Mutating a minibinder against a phage gp6-like connector protein

The target is a phage gp6-like head-tail connector protein from Alphaproteobacteria.

Target sequence: MVALVTLAEAKAHLRILSNDEDADIDLKREGASDIIVDYIKRPEHGWTAETAPALVKSAVLLMLGALFADRETAEIPSGVKAILWRYRDPALA

Starting binder: SVYEELGKIIEIARSKGFKPSDEDKETILEALKLFPYEPVRAILEDSLSLDFFIKILRGMIKEANQ

Co-folded model of the target and the binder:
């Protein structure tokens, strides 16, 4: 799965300056991207970190913040759902 | 009312340490005219910075006006 936000974007969002947590952030930014893509039911989206819609990238960053703050959360934050309601496939929702 | 909802959003933003400018308040008001209060509040509560919150709202407003 291609991460929909870059490592630099993720670190800027989290306000992390050091490189000490890069491996964890890489894992979580990929995980956040997978969660968002699954939520909107677009497994064949074709996006990269460079081509994903701005609101999708914002949703990924929001999900990343939640994963970073709470390692055991699997619940998608209400703010993510609020951003993405127009992106969901109505036939499958 | 939308103005009552704006006051509530601004209060929550300030409780998180955010300081919305007059331009930010105008953006929030515009969003509240287009979207229900609860989604807007949820985005704010989950946002790590004011700039991130406002960027999301501007994107949502832009899409709603297309």
């Amino acid at each position: 799965m291609v991460a929909l936000v870059t490592l630099a974007e993720a670190k800027a969002h989290l306000r992390i300056l050091s490189n000490d947590e890069d491996a964890d952030i890489d894992l979580k930014r990929e995980g956040a991207s997978d969660i968002i893509v699954d939520y909107i039911k677009r497994p064949e989206h074709g996006w990269t970190a460079e081509t994903a819609p701005a609101l999708v990238k914002s949703a990924v960053l929001l999900m990343l913040g939640a994963l970073f703050a709470d390692r055991e959360t699997a619940e998608i934050p209400s703010g993510v759902k609020a951003i993405l309601w127009r992106y969901r496939d109505p036939a499958l929702a | 009312s939308v103005y009552e909802e704006l006051g509530k959003i601004i209060e929550i933003a300030r409780s998180k340490g955010f300081k919305p400018s007059d331009e930010d308040k105008e953006t929030i008001l515009e969003a509240l005219k287009l979207f229900p209060y609860e989604p807007v509040r949820a985005i704010l509560e989950d946002s790590l910075s004011l700039d991130f919150f406002i960027k999301i709202l501007r994107g949502m407003i832009k899409e709603a006006n297309q």

All binding verdicts here are computed from predicted structures; nothing is measured.

Q: Round 1 tries I43Q/G59I. In binder helix 3, I43 rests against the target's G79, A82 and I83; in helix 4, G59 grazes target L55. What would you expect from these mutations?

A: Expect weaker binding, likely, so the starting binder remains the working design. The variant cannot be placed reliably on the target. Polar glutamine may suit the hydrophobic patch poorly, or isoleucine may crowd target L55.

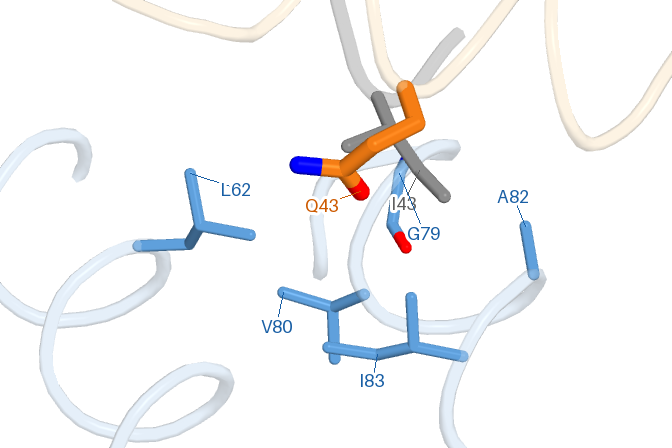
Binder I43Q beside target G79, A82 and I83, with the old side chain gray, the new one orange and target residues blue. These views use one predicted model apiece and draw its polar contacts as dashes; the discussion ignores those that don't recur across predictions.

Q: Round 2 tries A42V/F52Y. Binder A42, in helix 3, touches target S78, while F52, in helix 4, lies against the target's H13, S58, L61 and L62. Would you keep this variant or drop it?

A: Drop it; predicted binding suffers, and no dependable pose emerges. Burying tyrosine's hydroxyl beside leucines could be costly, though valine's extra bulk may also matter.

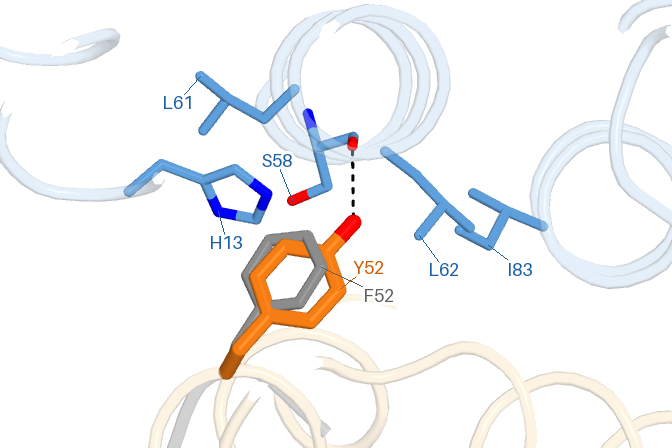
Binder F52Y with target H13, S58, L61, L62 and I83.

Q: Round 3 tries F52E/E63A. It replaces the same binder ring along with E63, in helix 4, which touches target L55 and hydrogen-bonds to target Y87. Is this variant worse at binding than the working design?

A: No, it is predicted to be about equivalent, and the working design stands. Binder E52 hydrogen-bonds to target H13 and still touches L62, while binder A63 only brushes target L55 and R86. The new hydrogen bond may offset the lost contacts.

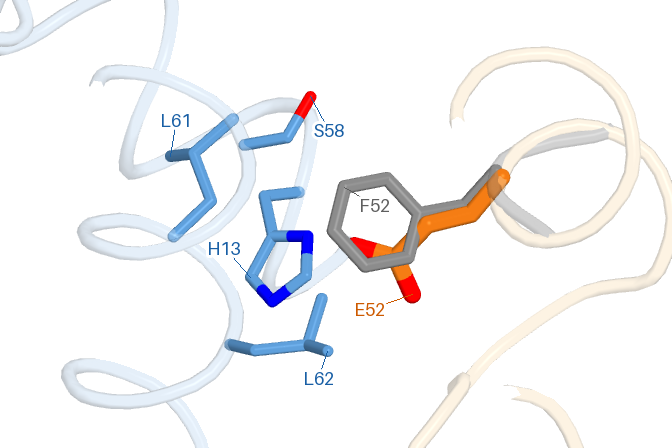
Binder F52E with target H13, S58, L61 and L62.

Q: Round 4 tries F52Y/E63Q, adding a hydroxyl to the binder's ring beside target H13 and L62 and neutralizing the glutamate that bonds to target Y87. What would you expect?

A: Expect weaker binding, probably; the variant has no trustworthy pose and is discarded. Tyrosine has now fared poorly with two different partners, which casts suspicion on its hydroxyl without isolating it.

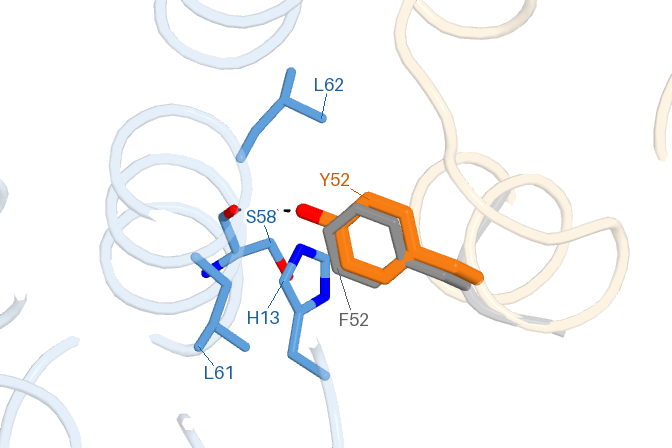
Binder F52Y with target H13, S58, L61 and L62.

Q: Round 5 tries P39L/G59A. Binder P39, in helix 3, only just reaches target A82, as binder G59 does target L55. Would you keep it or drop it?

A: Either way; predicted binding hardly shifts, so the working design stays. Binder L39 meets target A82 and W85, and binder A59 settles against target L55. Binder I43 loses target G79, perhaps offsetting those gains.

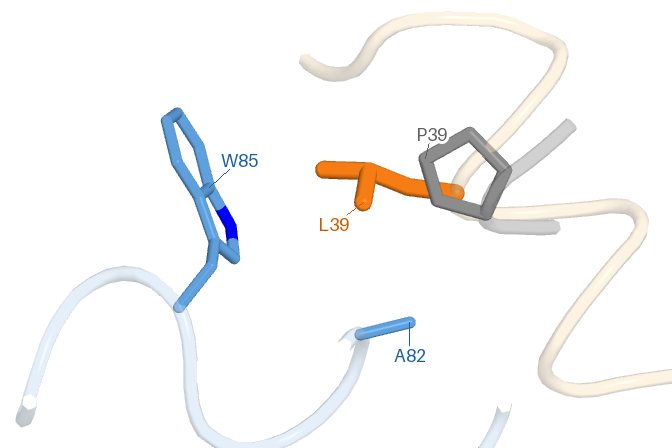
Binder P39L with target A82 and W85.

Q: Round 6 tries K19E/I56V. Binder K19 sits in a loop with no lasting target contact, and I56, in helix 4, touches target S58 and I83. Is this variant worse than the working design?

A: No, it is predicted to bind better, and it becomes the working design. Binder V56 keeps target I83 but leaves S58, and binder E19 still makes no steady contact. The contacts do not explain the gain; a smaller side chain may fit more easily, or the charge reversal may help.

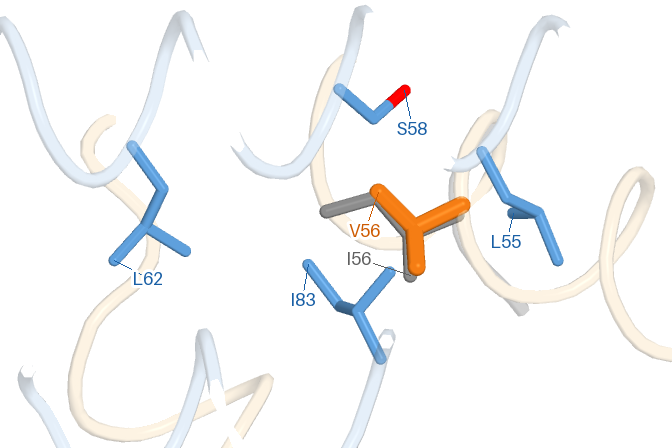
Binder I56V with target L55, S58, L62 and I83.

Q: Round 7 tries F52M/V56I in binder helix 4, where F52 covers target H13, S58, L61 and L62, and V56 meets target I83. What would you expect against the target?

A: Expect weaker binding, so neither mutation stays. Binder M52 reaches the same residues as the ring did, and I56 adds target S58 and L62, but binder D46 and E63 lose packing against target L62 and Y87, respectively. Flexible methionine may fit less snugly, or isoleucine may undo the previous gain.

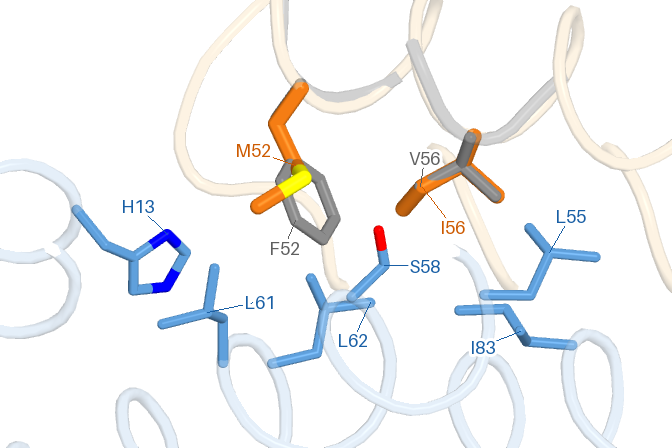
Binder F52M/V56I with target H13, S58, L61, L62 and I83.

Q: Round 8 tries M60W/E63Y. Both binder residues lie in helix 4 against target L55, and E63 also bonds to target Y87. Would you keep this variant?

A: Drop it; predicted binding suffers badly, and the binder finds no reliable placement. Two large aromatic groups a helical turn apart may be more than this surface can accommodate.

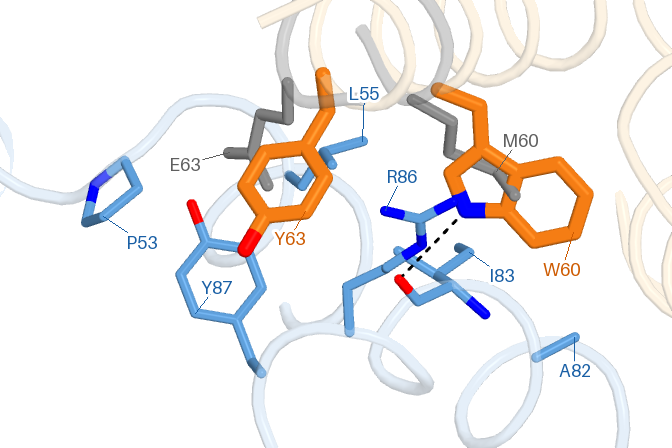
Binder M60W/E63Y with target L55, I83, R86 and Y87.

Q: Round 9 tries D46S/L48F. Binder D46, in helix 3, touches target L62 and G79 and hydrogen-bonds to the G79 backbone. Binder L48, in the following loop, leans on target H13. Is the variant worse than the working design?

A: Yes, it is predicted to be far worse and is discarded. Binder S46 preserves the backbone bond, but F48 lies against target G65 instead of H13, and binder E63 loses packing on target Y87. The bulky ring may shift the binder, though the lost charge could contribute.

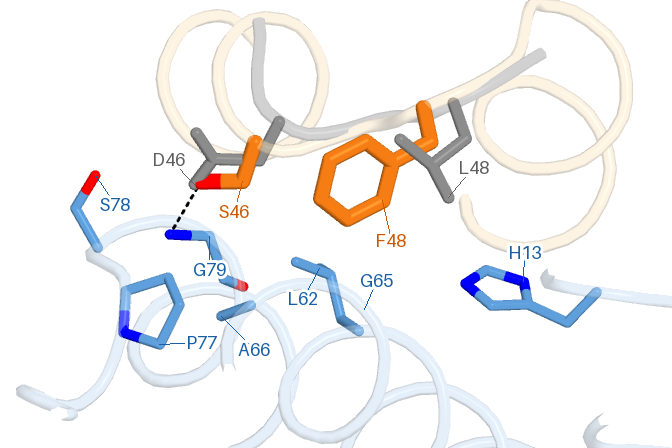
Binder D46S/L48F with target H13, L62, G65 and G79.

Q: Round 10 tries D46G/G59A, removing the binder side chain beside target L62 and G79 and adding a methyl group near target L55. What would you expect?

A: Expect roughly unchanged binding; the working design stands. Binder G46 merely skims target L62 and lacks the backbone bond, while binder A59 rests on target L55. The aspartate may be dispensable, or alanine may compensate for its loss.

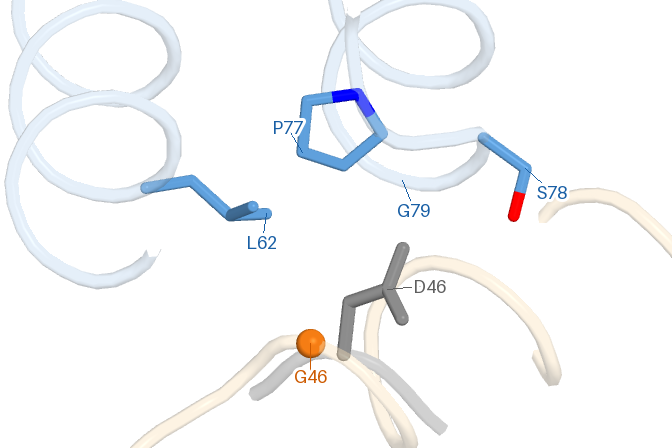
Binder D46G with target L62, P77, S78 and G79.

Q: Round 11 tries P39V/G59A, at the binder positions that lightly touch target A82 and L55, respectively. Would you keep it or drop it?

A: Keep it; predicted binding improves, making this the working design. Binder V39 meets target A82 and W85, and binder A59 meets target L55. The binder's F35 and P36 also reach W85, and its F52 gains target I83, although its I43 loses target G79. Compact valine may let the neighboring loop approach W85 better than leucine does in round 5, but that variant also lacks K19E/I56V, so the comparison is imperfect.

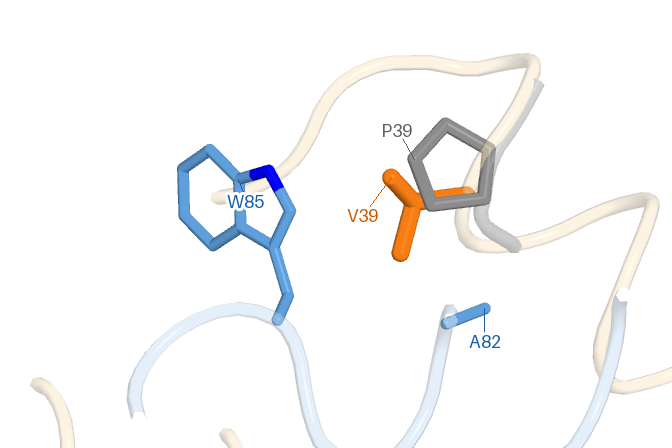
Binder P39V with target A82 and W85.

Q: Round 12 tries F35L/V40I. Binder F35 lies in a loop against target W85, while V40, in binder helix 3, has no lasting target contact. Is this variant worse than the working design?

A: No, it is predicted to be better, and both mutations carry forward. Binder L35 still touches target W85, and binder I40 stays off the interface. The contacts leave the gain unexplained; a closer fit to the tryptophan or better packing within the binder are possibilities.

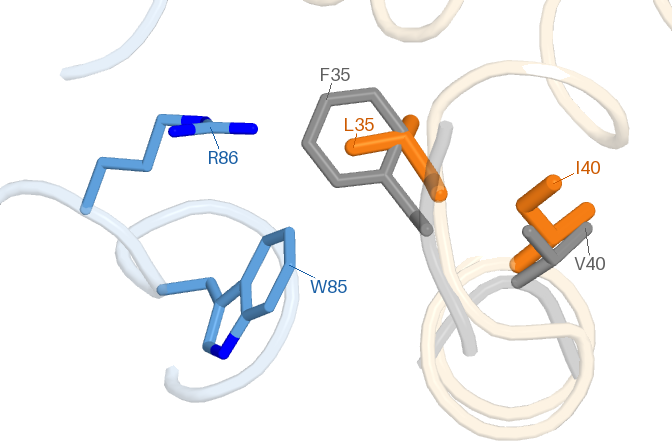
Binder F35L/V40I with target W85 and R86.

Q: Round 13 tries F52K/V56W. Binder F52 now touches target H13, S58, L62 and I83, and binder V56 shares I83. What would you expect?

A: Expect much weaker binding; the variant has no credible pose and is dropped. Lysine probably brings a charge into largely hydrophobic surroundings, and tryptophan may overfill the space valine occupies.

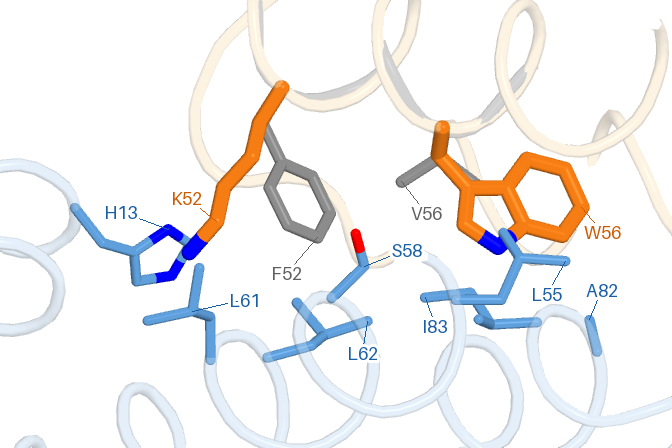
Binder F52K/V56W, laid onto the earlier design's pose, with target H13, S58, L62 and I83.

Q: Round 14 tries V39N/F52L, changing the binder's valine on target A82 and W85 and its ring on target H13, S58, L62 and I83. Keep it or drop it?

A: Drop it; predicted binding falls sharply. Binder N39 retains only target A82, binder L52 retains only target L62, and binder P36 leaves target W85. Thinner hydrophobic packing at both patches is the likely cause, though the blame cannot be divided.

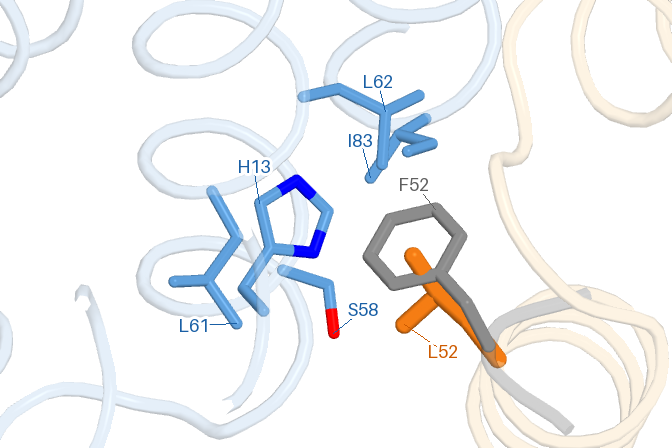
Binder F52L with target H13, S58, L61, L62 and I83.

Q: Round 15 tries M60L/E63F. Both helix 4 residues of the binder touch target L55, with E63 also hydrogen-bonding to target Y87. Is this variant worse than the working design?

A: Yes, it is predicted to be much worse and is set aside. Binder L60 keeps target L55, and binder F63 touches target L55, R86 and Y87 without the hydrogen bond. Binder F52 loses target I83. Since alanine also lacks that bond and is tolerated in round 3, aromatic bulk or the loss of methionine seems a likelier cause.

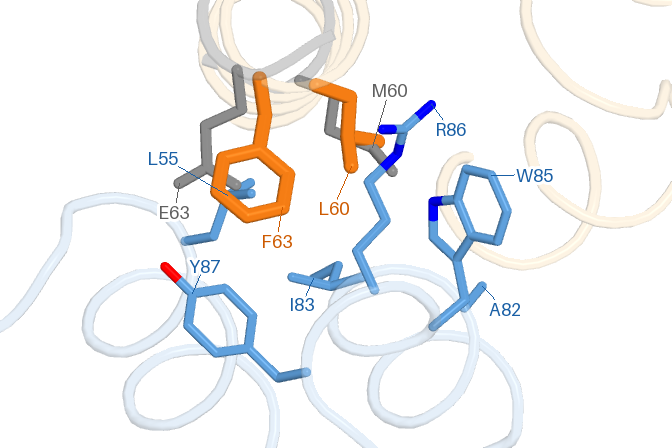
Binder M60L/E63F with target L55, I83, R86 and Y87.

Q: Round 16 tries S47V/L48K in the loop between binder helices 3 and 4, where S47 grazes target L62 and L48 rests on target H13. What would you expect?

A: Expect stronger binding, probably; this becomes the working design. Binder V47 still only grazes target L62, and binder K48 makes no steady contact. Binder F52 trades target I83 for L61, while binder A42 and D46 lose packing on target S78 and L62, respectively. These contacts offer no clear explanation, though lysine may suit a position that can face water.

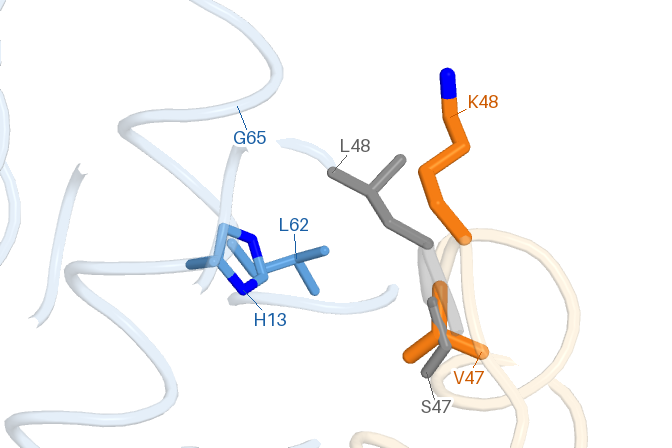
Binder S47V/L48K with target H13, L62 and G65.

The best design overall carries K19E/F35L/P39V/V40I/S47V/L48K/I56V/G59A. It is predicted to bind far better than the starting binder, with a confidently modelled interface.

Final binder: SVYEELGKIIEIARSKGFEPSDEDKETILEALKLLPYEVIRAILEDVKSLDFFIKVLRAMIKEANQ

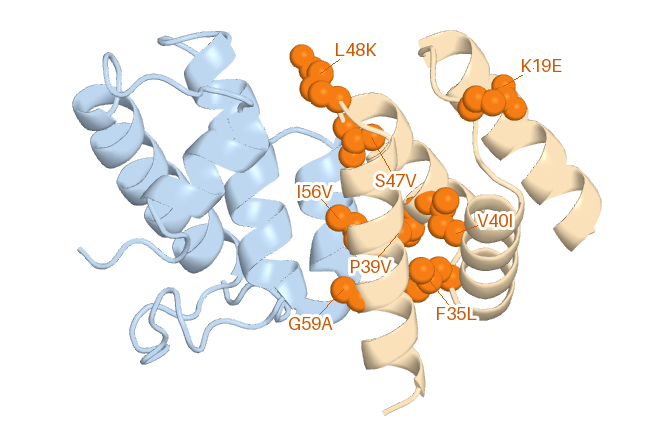
The final complex, with the target pale blue, the binder pale orange and side chains that differ from the start as orange spheres.

For this target, the predictions favor a mostly hydrophobic face built largely from modest side chains. Binder L35, P36 and V39 gather around target W85, and binder V39 and I43 cover target A82. Binder I43, V56 and M60 meet target I83, while binder A59 and M60 rest on target L55. Phenylalanine is the best-supported choice at binder position 52, spanning target H13, S58, L61 and L62, although a glutamate that bonds to H13 is tolerated alongside E63A.

Binder D46 hydrogen-bonds to the backbone of target S78 and G79, and binder E63 to target Y87, yet each can give way to a small residue in a paired mutation with little predicted change. Binder position 48 accepts lysine and need not touch the target. With the caution that every mutation comes paired, the predictions favor avoiding aromatic bulk at binder positions 48, 56, 60 and 63, polar amides at 39 and 43, isoleucine at 59, and tyrosine, lysine, leucine or methionine at 52.